# Designing a minibinder against ribosomal protein uL29

A phenylalanine juts from a helix of our target, with two arginines nearby on the same face: an aromatic ring amid positive charge. The target is large ribosomal subunit protein uL29 from Pseudomonadota, and the binder is a helical protein of 94 residues.

Target sequence: MKASDLREKAVAELEQELVALRKEQFNLRMQMGSGQGVRPHLFNEARKNIARVKTVIAEKQQASKAS

Starting binder: SEFLLELSAEIIKQMVKQGKLDPSVLIQYMNLFFSAVDALDIEYKKEFIQEMVVFFEELANAYKKLAKKNPDKKDFYEGAAEDILDLREALKNQ

Predicted starting complex, target first:
Amino acid sequence: MKASDLREKAVAELEQELVALRKEQFNLRMQMGSGQGVRPHLFNEARKNIARVKTVIAEKQQASKAS
Amino acid sequence: SEFLLELSAEIIKQMVKQGKLDPSVLIQYMNLFFSAVDALDIEYKKEFIQEMVVFFEELANAYKKLAKKNPDKKDFYEGAAEDILDLREALKNQ
């Protein structure tokens, strides 16, 4: 997931993406707790994508506020 | 449908009340709950957001209690509570 692709999306669409990523993060944790092997790569990727989406949302909201 | 939303929410509430938060069972009912919410019109989703916020607060508090009772699994239970609170915040911004 690239930041440049995220910047093309509206804030409302990005907030829907954030909900989906938070659901995935919770699901990965529950899989880990149920004794299923979860690759650390998947957990790290979810965390990185969440941070990217949050950063782009903040950028768009700050740009809207400055205008 | 609304019936599946009410049924899944009630089952999860009973799990929270009884302290029975088995990960494999909970994830199934949470996914059913989310699917039922996603099938609602956007106006109905907004009406349910406050109920979902309260519901997720209760679930997160239950995980925090489990973290205190089970020091050997503290990181798992605290992480679950944090995930639920983060999900709550993301839903509030819908």

All structures here are modeled, and every effect on binding is an estimate that no experiment has tested.

At the start, the binder's fourth helix runs along the site, with Asp83 and Asp86 forming salt bridges to target Arg29 and Arg22. Its second helix lies alongside, reaching from target Lys23 to Ser34. Each round mutates the template, meaning the best design so far, and is compared with it. Residues belong to the binder unless marked as the target's.

## Round 1

How would you classify predicted binding after Phe34Leu + Ile84Trp: increased, decreased or unchanged?

Result: Sharply decreased. In helix 2, Phe34 rests against target Lys23, whereas leucine only grazes that residue and target Val19. In helix 4, Trp84 meets target Phe26 as isoleucine does. Helix 2 gains contacts with target Lys23 and Phe26 but loses others with target Met30, Gly33 and Ser34. Perhaps the altered bulk shifts how it sits.

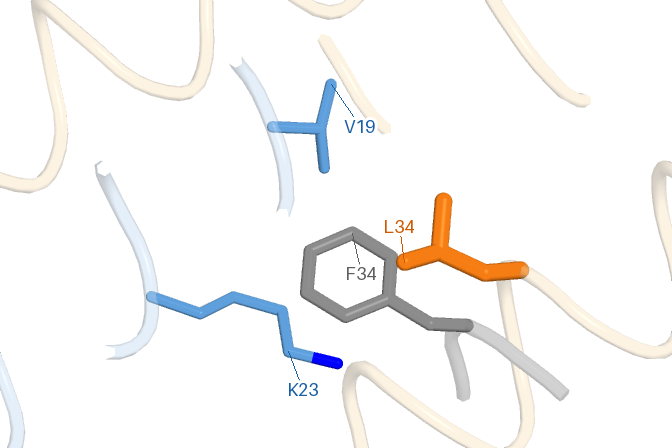
Phe34Leu by target Val19 and Lys23, the old binder laid onto the new pose, with the old side chain gray, the new orange and target residues blue. Here and below, any dashes link polar atoms that lie close in one sampled model; some don't hold up in repeat predictions, and the text doesn't count them.

## Round 2

Should Met30Phe + Ala80Glu be considered a gain-of-binding variant?

Result: No, it is predicted to lose heavily. In the template, Met30 of helix 2 brushes target Phe26, and Ala80 of helix 4 brushes target Arg29 and Met30. The variant cannot be placed reliably. A rigid ring or a long acid may crowd the interface.

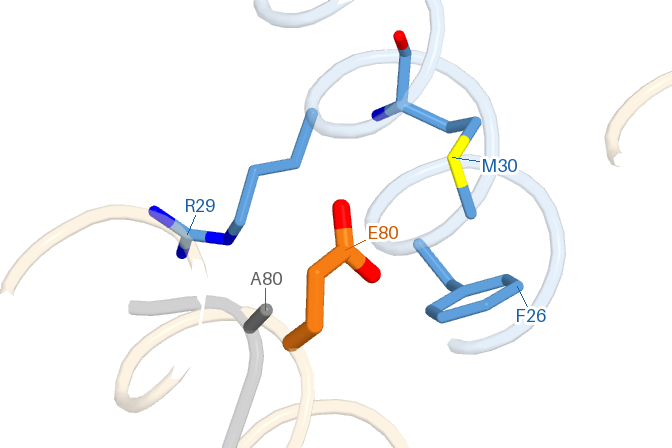
Ala80Glu near target Phe26, Arg29 and Met30.

## Round 3

Does Pro23Phe + Gln94Asn make the binder stick better?

Result: No, predicted binding is much worse. Pro23 in helix 2 nestles against target Met30, Gly33 and Ser34, while the terminal Gln94 touches target Val19. With no trustworthy model of the new complex, we can only suspect that phenylalanine is too large or asparagine too short.

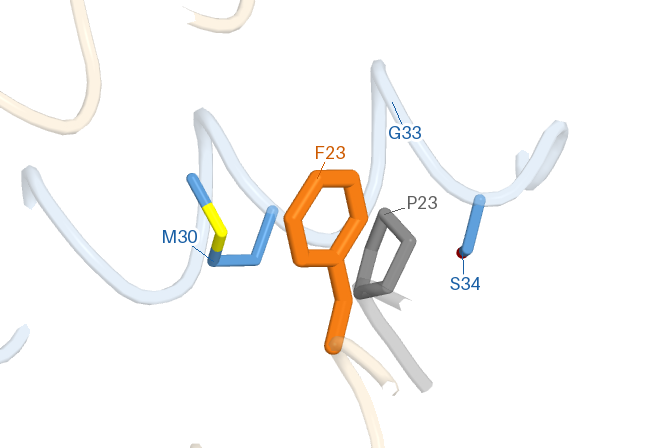
Pro23Phe beside target Met30, Gly33 and Ser34.

## Round 4

Hypothetically, would Asp86Gln + Ala90Ile make binding worse or better?

Result: Far worse, by prediction, and no clear binding arrangement emerges. Both positions lie in helix 4. Glutamine lacks the charge that pairs Asp86 with target Arg22, and branched isoleucine may overfill the space where Ala90 meets target Leu18 and Val19.

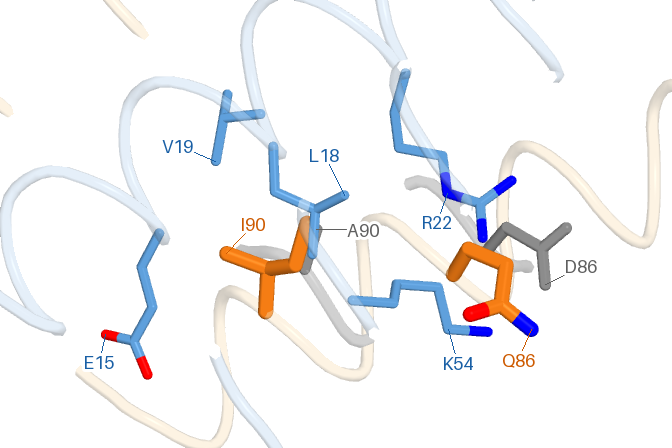
Asp86Gln + Ala90Ile with target Glu15, Leu18, Val19, Arg22 and Lys54.

## Round 5

If we made Ala80Ser + Asn93Lys, would the binder lose its grip?

Result: No, its predicted grip tightens. Ser80 stays small, keeping alanine's light touch on target Arg29 and Met30 and adding target Phe26. At the end of helix 4, Asn93 hardly reaches target Glu15, but the longer lysine lies against it. Opposite charges may help, although no salt bridge appears and neither mutation is tested alone. Both enter the template.

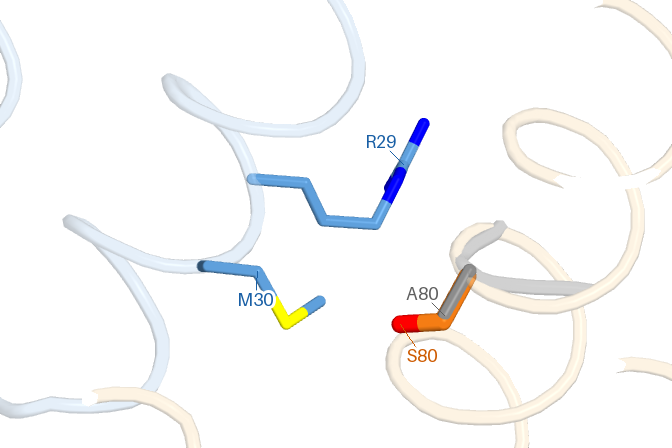
Ala80Ser next to target Arg29 and Met30.

## Round 6

How does Asp83Lys + Leu91Tyr compare with the template in affinity?

Result: It is predicted to fall far short, and its position on the target is uncertain. Asp83 contacts target Gln25, Phe26 and Arg29, so lysine would replace a salt bridge with two facing positive charges. Tyrosine also brings a bigger, more polar group to where Leu91, in helix 4, meets target Val19.

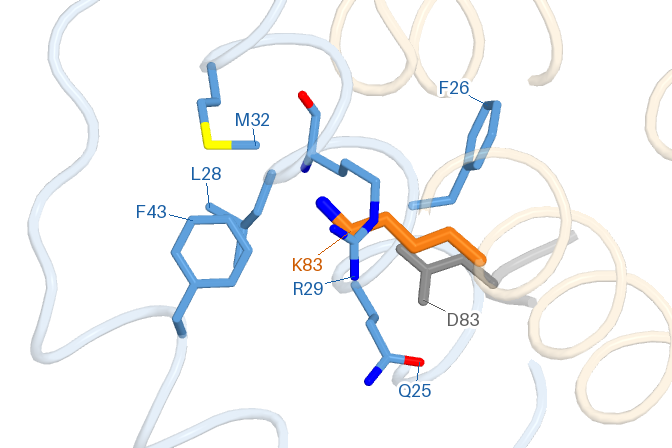
Asp83Lys laid onto the earlier design's pose, among target Gln25, Phe26, Leu28, Arg29, Met32 and Phe43.

## Round 7

Is predicted binding increased, decreased or unchanged by Phe76Ile + Leu91Ile?

Result: Greatly decreased. In helix 4, the Phe76 ring spans target Arg29, Met30 and Gly33; isoleucine keeps only the glycine. Ile91 scarcely reaches target Val19, and Pro23 loses target Met30. Asp38 gains a salt bridge to target Lys23, and Lys73 a hydrogen bond to the backbone of target Gly33, but these apparently cannot repay the lost packing.

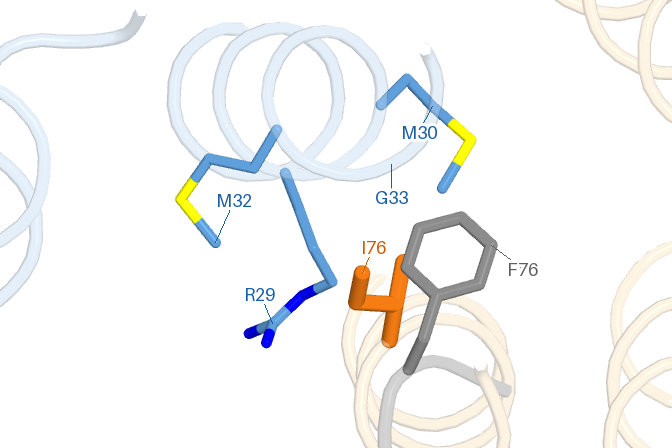
Phe76Ile by target Arg29, Met30, Met32 and Gly33.

## Round 8

Does Ala90Phe + Lys93Glu count as a gain in binding?

Result: No, a large loss is predicted, with no dependable docking. A phenyl ring must fit where a methyl group meets target Leu18 and Val19, and an acid replaces the lysine lying against target Glu15. Crowding and repulsion are both plausible.

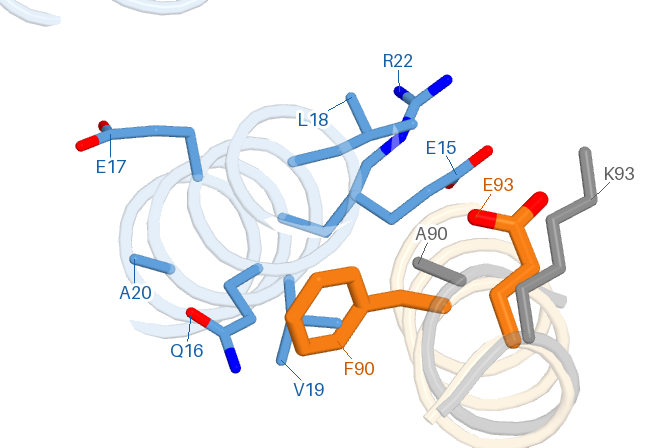
Ala90Phe + Lys93Glu laid onto the earlier design's pose, with target Glu15 through Ala20 and Arg22.

## Round 9

What is your view: does Met30Glu + Leu87Arg help the binder stick?

Result: No, it makes predicted binding much worse and leaves the complex unresolved. Met30 now lies against target Phe26, and Leu87 in helix 4 against target Arg22 and Lys23. Both mutations put charge in place of nonpolar packing, and the new arginine would probably face repulsion too.

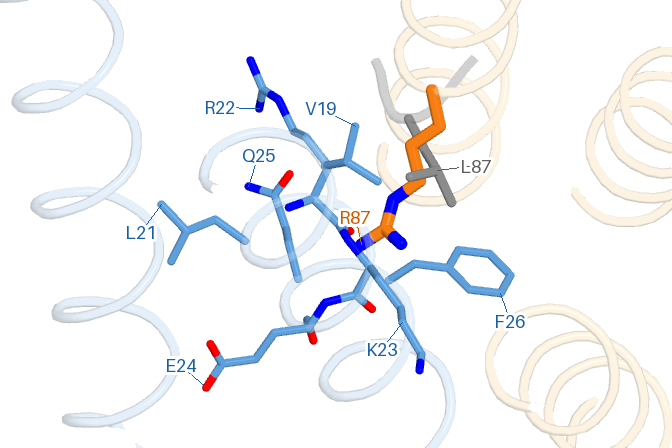
Leu87Arg laid onto the earlier design's pose, facing target Val19 and Leu21 through Phe26.

## Round 10

Suppose we try Pro23Leu + Phe76His: better or worse?

Result: Much worse in the prediction, which finds no convincing fit. Pro23 and Phe76 both cover target Met30 and Gly33. Leucine gives up proline's compact rigidity, while histidine offers a smaller, more polar ring, so either could weaken this shared patch.

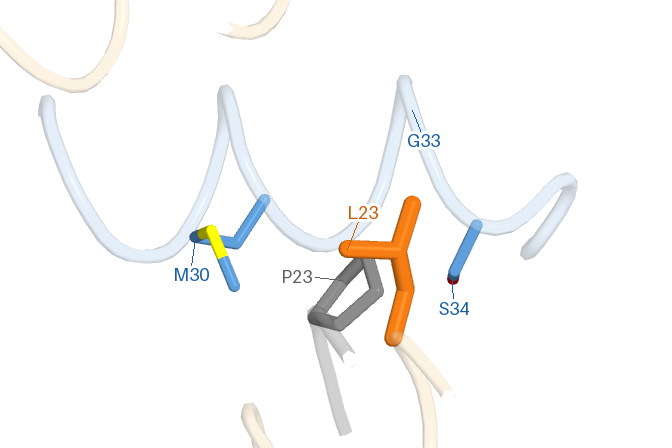
Pro23Leu near target Met30, Gly33 and Ser34.

## Round 11

Would the binder lose its hold with Phe76Tyr + Ala90Asn?

Result: Yes, its modeled hold loosens greatly. Tyr76 keeps phenylalanine's contacts. Asn90 keeps alanine's and adds a hydrogen bond to target Arg22, while Asp38 pairs with target Lys23. However, Leu91 and Gln94 lose target Val19, and Lys93 loses target Glu15. The larger residue at 90 may pry the helix end away, though tyrosine could share the blame.

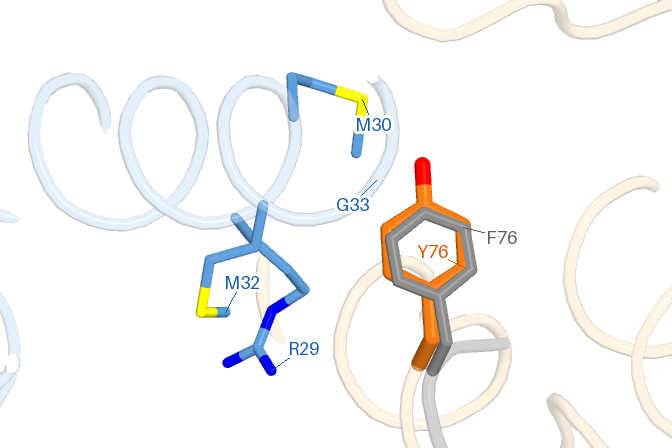
Phe76Tyr against target Arg29, Met30, Met32 and Gly33.

## Round 12

Where does the affinity of Ala39Pro + Asp86Glu stand relative to the template?

Result: Far below it, as computed, with no settled placement. Ala39 has no steady target contact, but proline could disrupt helix 2. Glutamate keeps the charge Asp86 offers target Arg22 while lengthening its reach. We cannot tell whether glutamate alone would be tolerated.

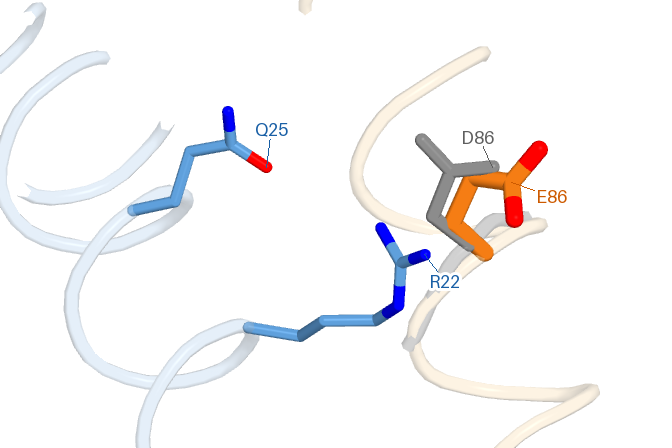
Asp86Glu beside target Arg22 and Gln25.

## Round 13

Classify the predicted effect of Phe34Leu + Gln94His on binding: up, down or unchanged?

Result: Down steeply, and the variant's contacts cannot be trusted. In this template Phe34 covers target Val19 and Lys23, and Gln94 meets target Gln16 and Val19. Leucine at 34 has now featured in two large losses, suggesting that the ring matters, although the stiffer histidine may also fit poorly.

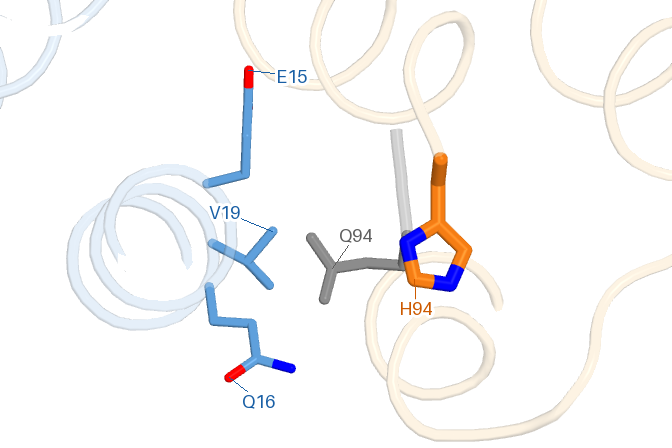
Gln94His near target Glu15, Gln16 and Val19.

## Round 14

Should we call Asp83Asn + Leu87Tyr a gain-of-binding variant?

Result: No, predicted binding drops severely, and the binder finds no definite seat. Asparagine resembles Asp83 in shape but cannot form its salt bridge to target Arg29. Tyrosine may be too bulky for Leu87's place against target Arg22 and Lys23.

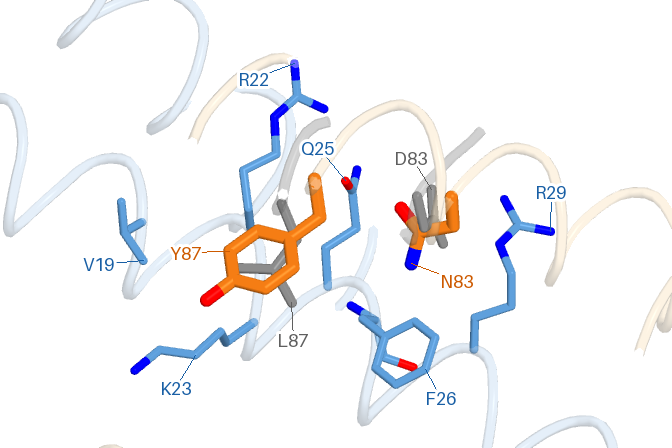
Asp83Asn + Leu87Tyr with target Val19, Arg22, Lys23, Gln25, Phe26 and Arg29.

## Round 15

Would you expect Leu26Met + Phe33Leu to make the binder stick better?

Result: Yes, predicted binding improves. Both positions are in helix 2. Met26 touches target Phe26 and Met30, just as leucine does, and neither residue at 33 steadily contacts the target. The contacts therefore do not explain the gain; flexible methionine might fit more closely, or Leu33 might adjust the binder's own packing. Both join the template.

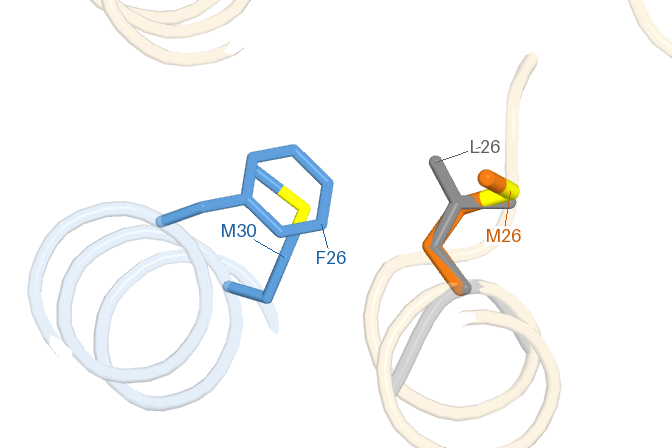
Leu26Met against target Phe26 and Met30.

## Round 16

Hypothetically, is binding better or worse with Ser8Ala + Gly79Ala?

Result: Neither, by prediction. Position 8 in helix 1 makes no steady target contact before or after. In helix 4, Gly79 hydrogen-bonds through its backbone to target Arg29, whereas alanine packs against that residue, perhaps an even trade. The template stays.

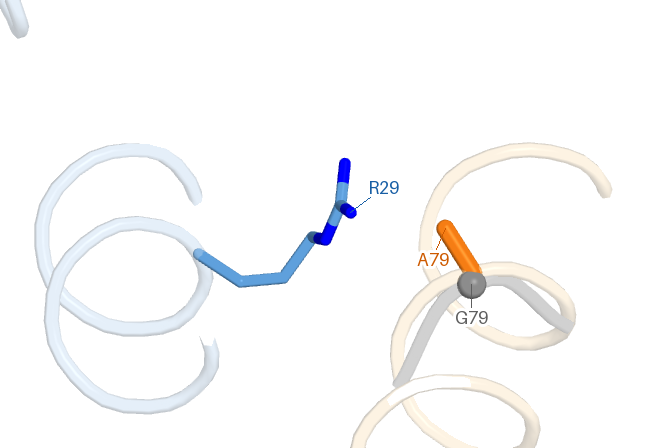
Gly79Ala beside target Arg29.

## Round 17

Would Asn31Ser + Gly79Ala loosen the binder's grip?

Result: No, its predicted grip stays about the same. Asn31 in helix 2 hydrogen-bonds to target Asn27, a link the shorter serine loses. Ala79 again trades a hydrogen bond for packing on target Arg29. Neither bond seems essential, and the template is retained.

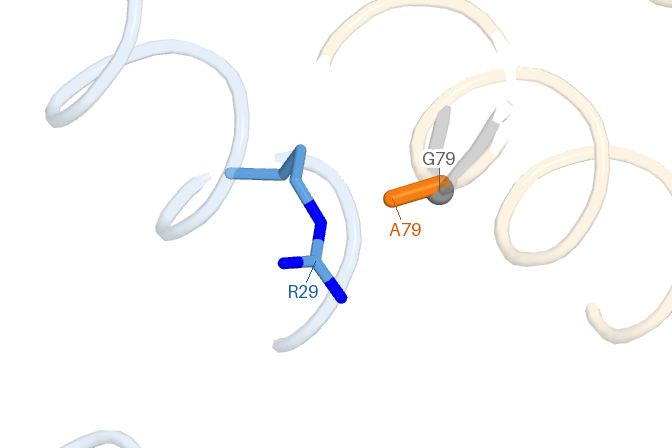
Gly79Ala next to target Arg29.

## What the target wants

The best design comes from round 15 and carries Leu26Met + Phe33Leu + Ala80Ser + Asn93Lys. It is predicted to bind far better than the start, with a confidently modeled interface.

Final binder: SEFLLELSAEIIKQMVKQGKLDPSVMIQYMNLLFSAVDALDIEYKKEFIQEMVVFFEELANAYKKLAKKNPDKKDFYEGSAEDILDLREALKKQ

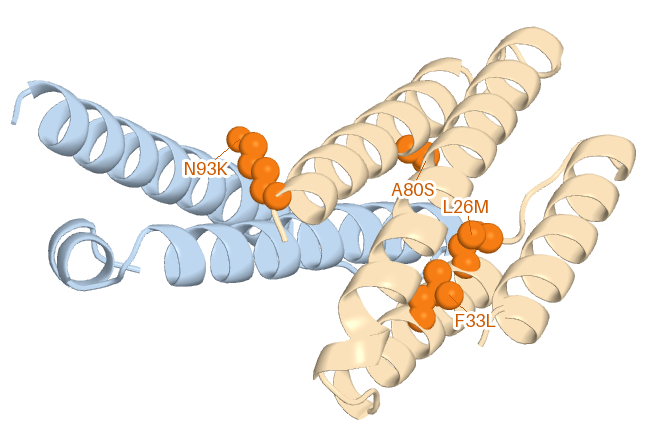
The final complex, target pale blue and binder pale orange, with side chains that differ from the start as orange spheres.

Because mutations come in pairs, preferences at single positions remain inferences. The predictions favor acids at 83 and 86, facing target Arg29 and Arg22, with Leu87 against target Arg22 and Lys23. They favor a largely nonpolar surround for target Phe26, supplied by Met26, Met30, Tyr63 and Ile84.

At one end of the site, they favor compact Pro23 and aromatic Phe76 over target Met30 and Gly33, with small residues at 79 and 80. At the other, they favor Phe34, little Ala90 and Leu91 around target Val19, with Lys93 and Gln94 reaching target Glu15.

They disfavor removing or reversing the charges that face the arginines, adding charge at 30 or 87, enlarging 23 or 90, and shrinking the rings at 34 and 76. On this target, a new hydrogen bond or salt bridge is not predicted to make up for lost packing.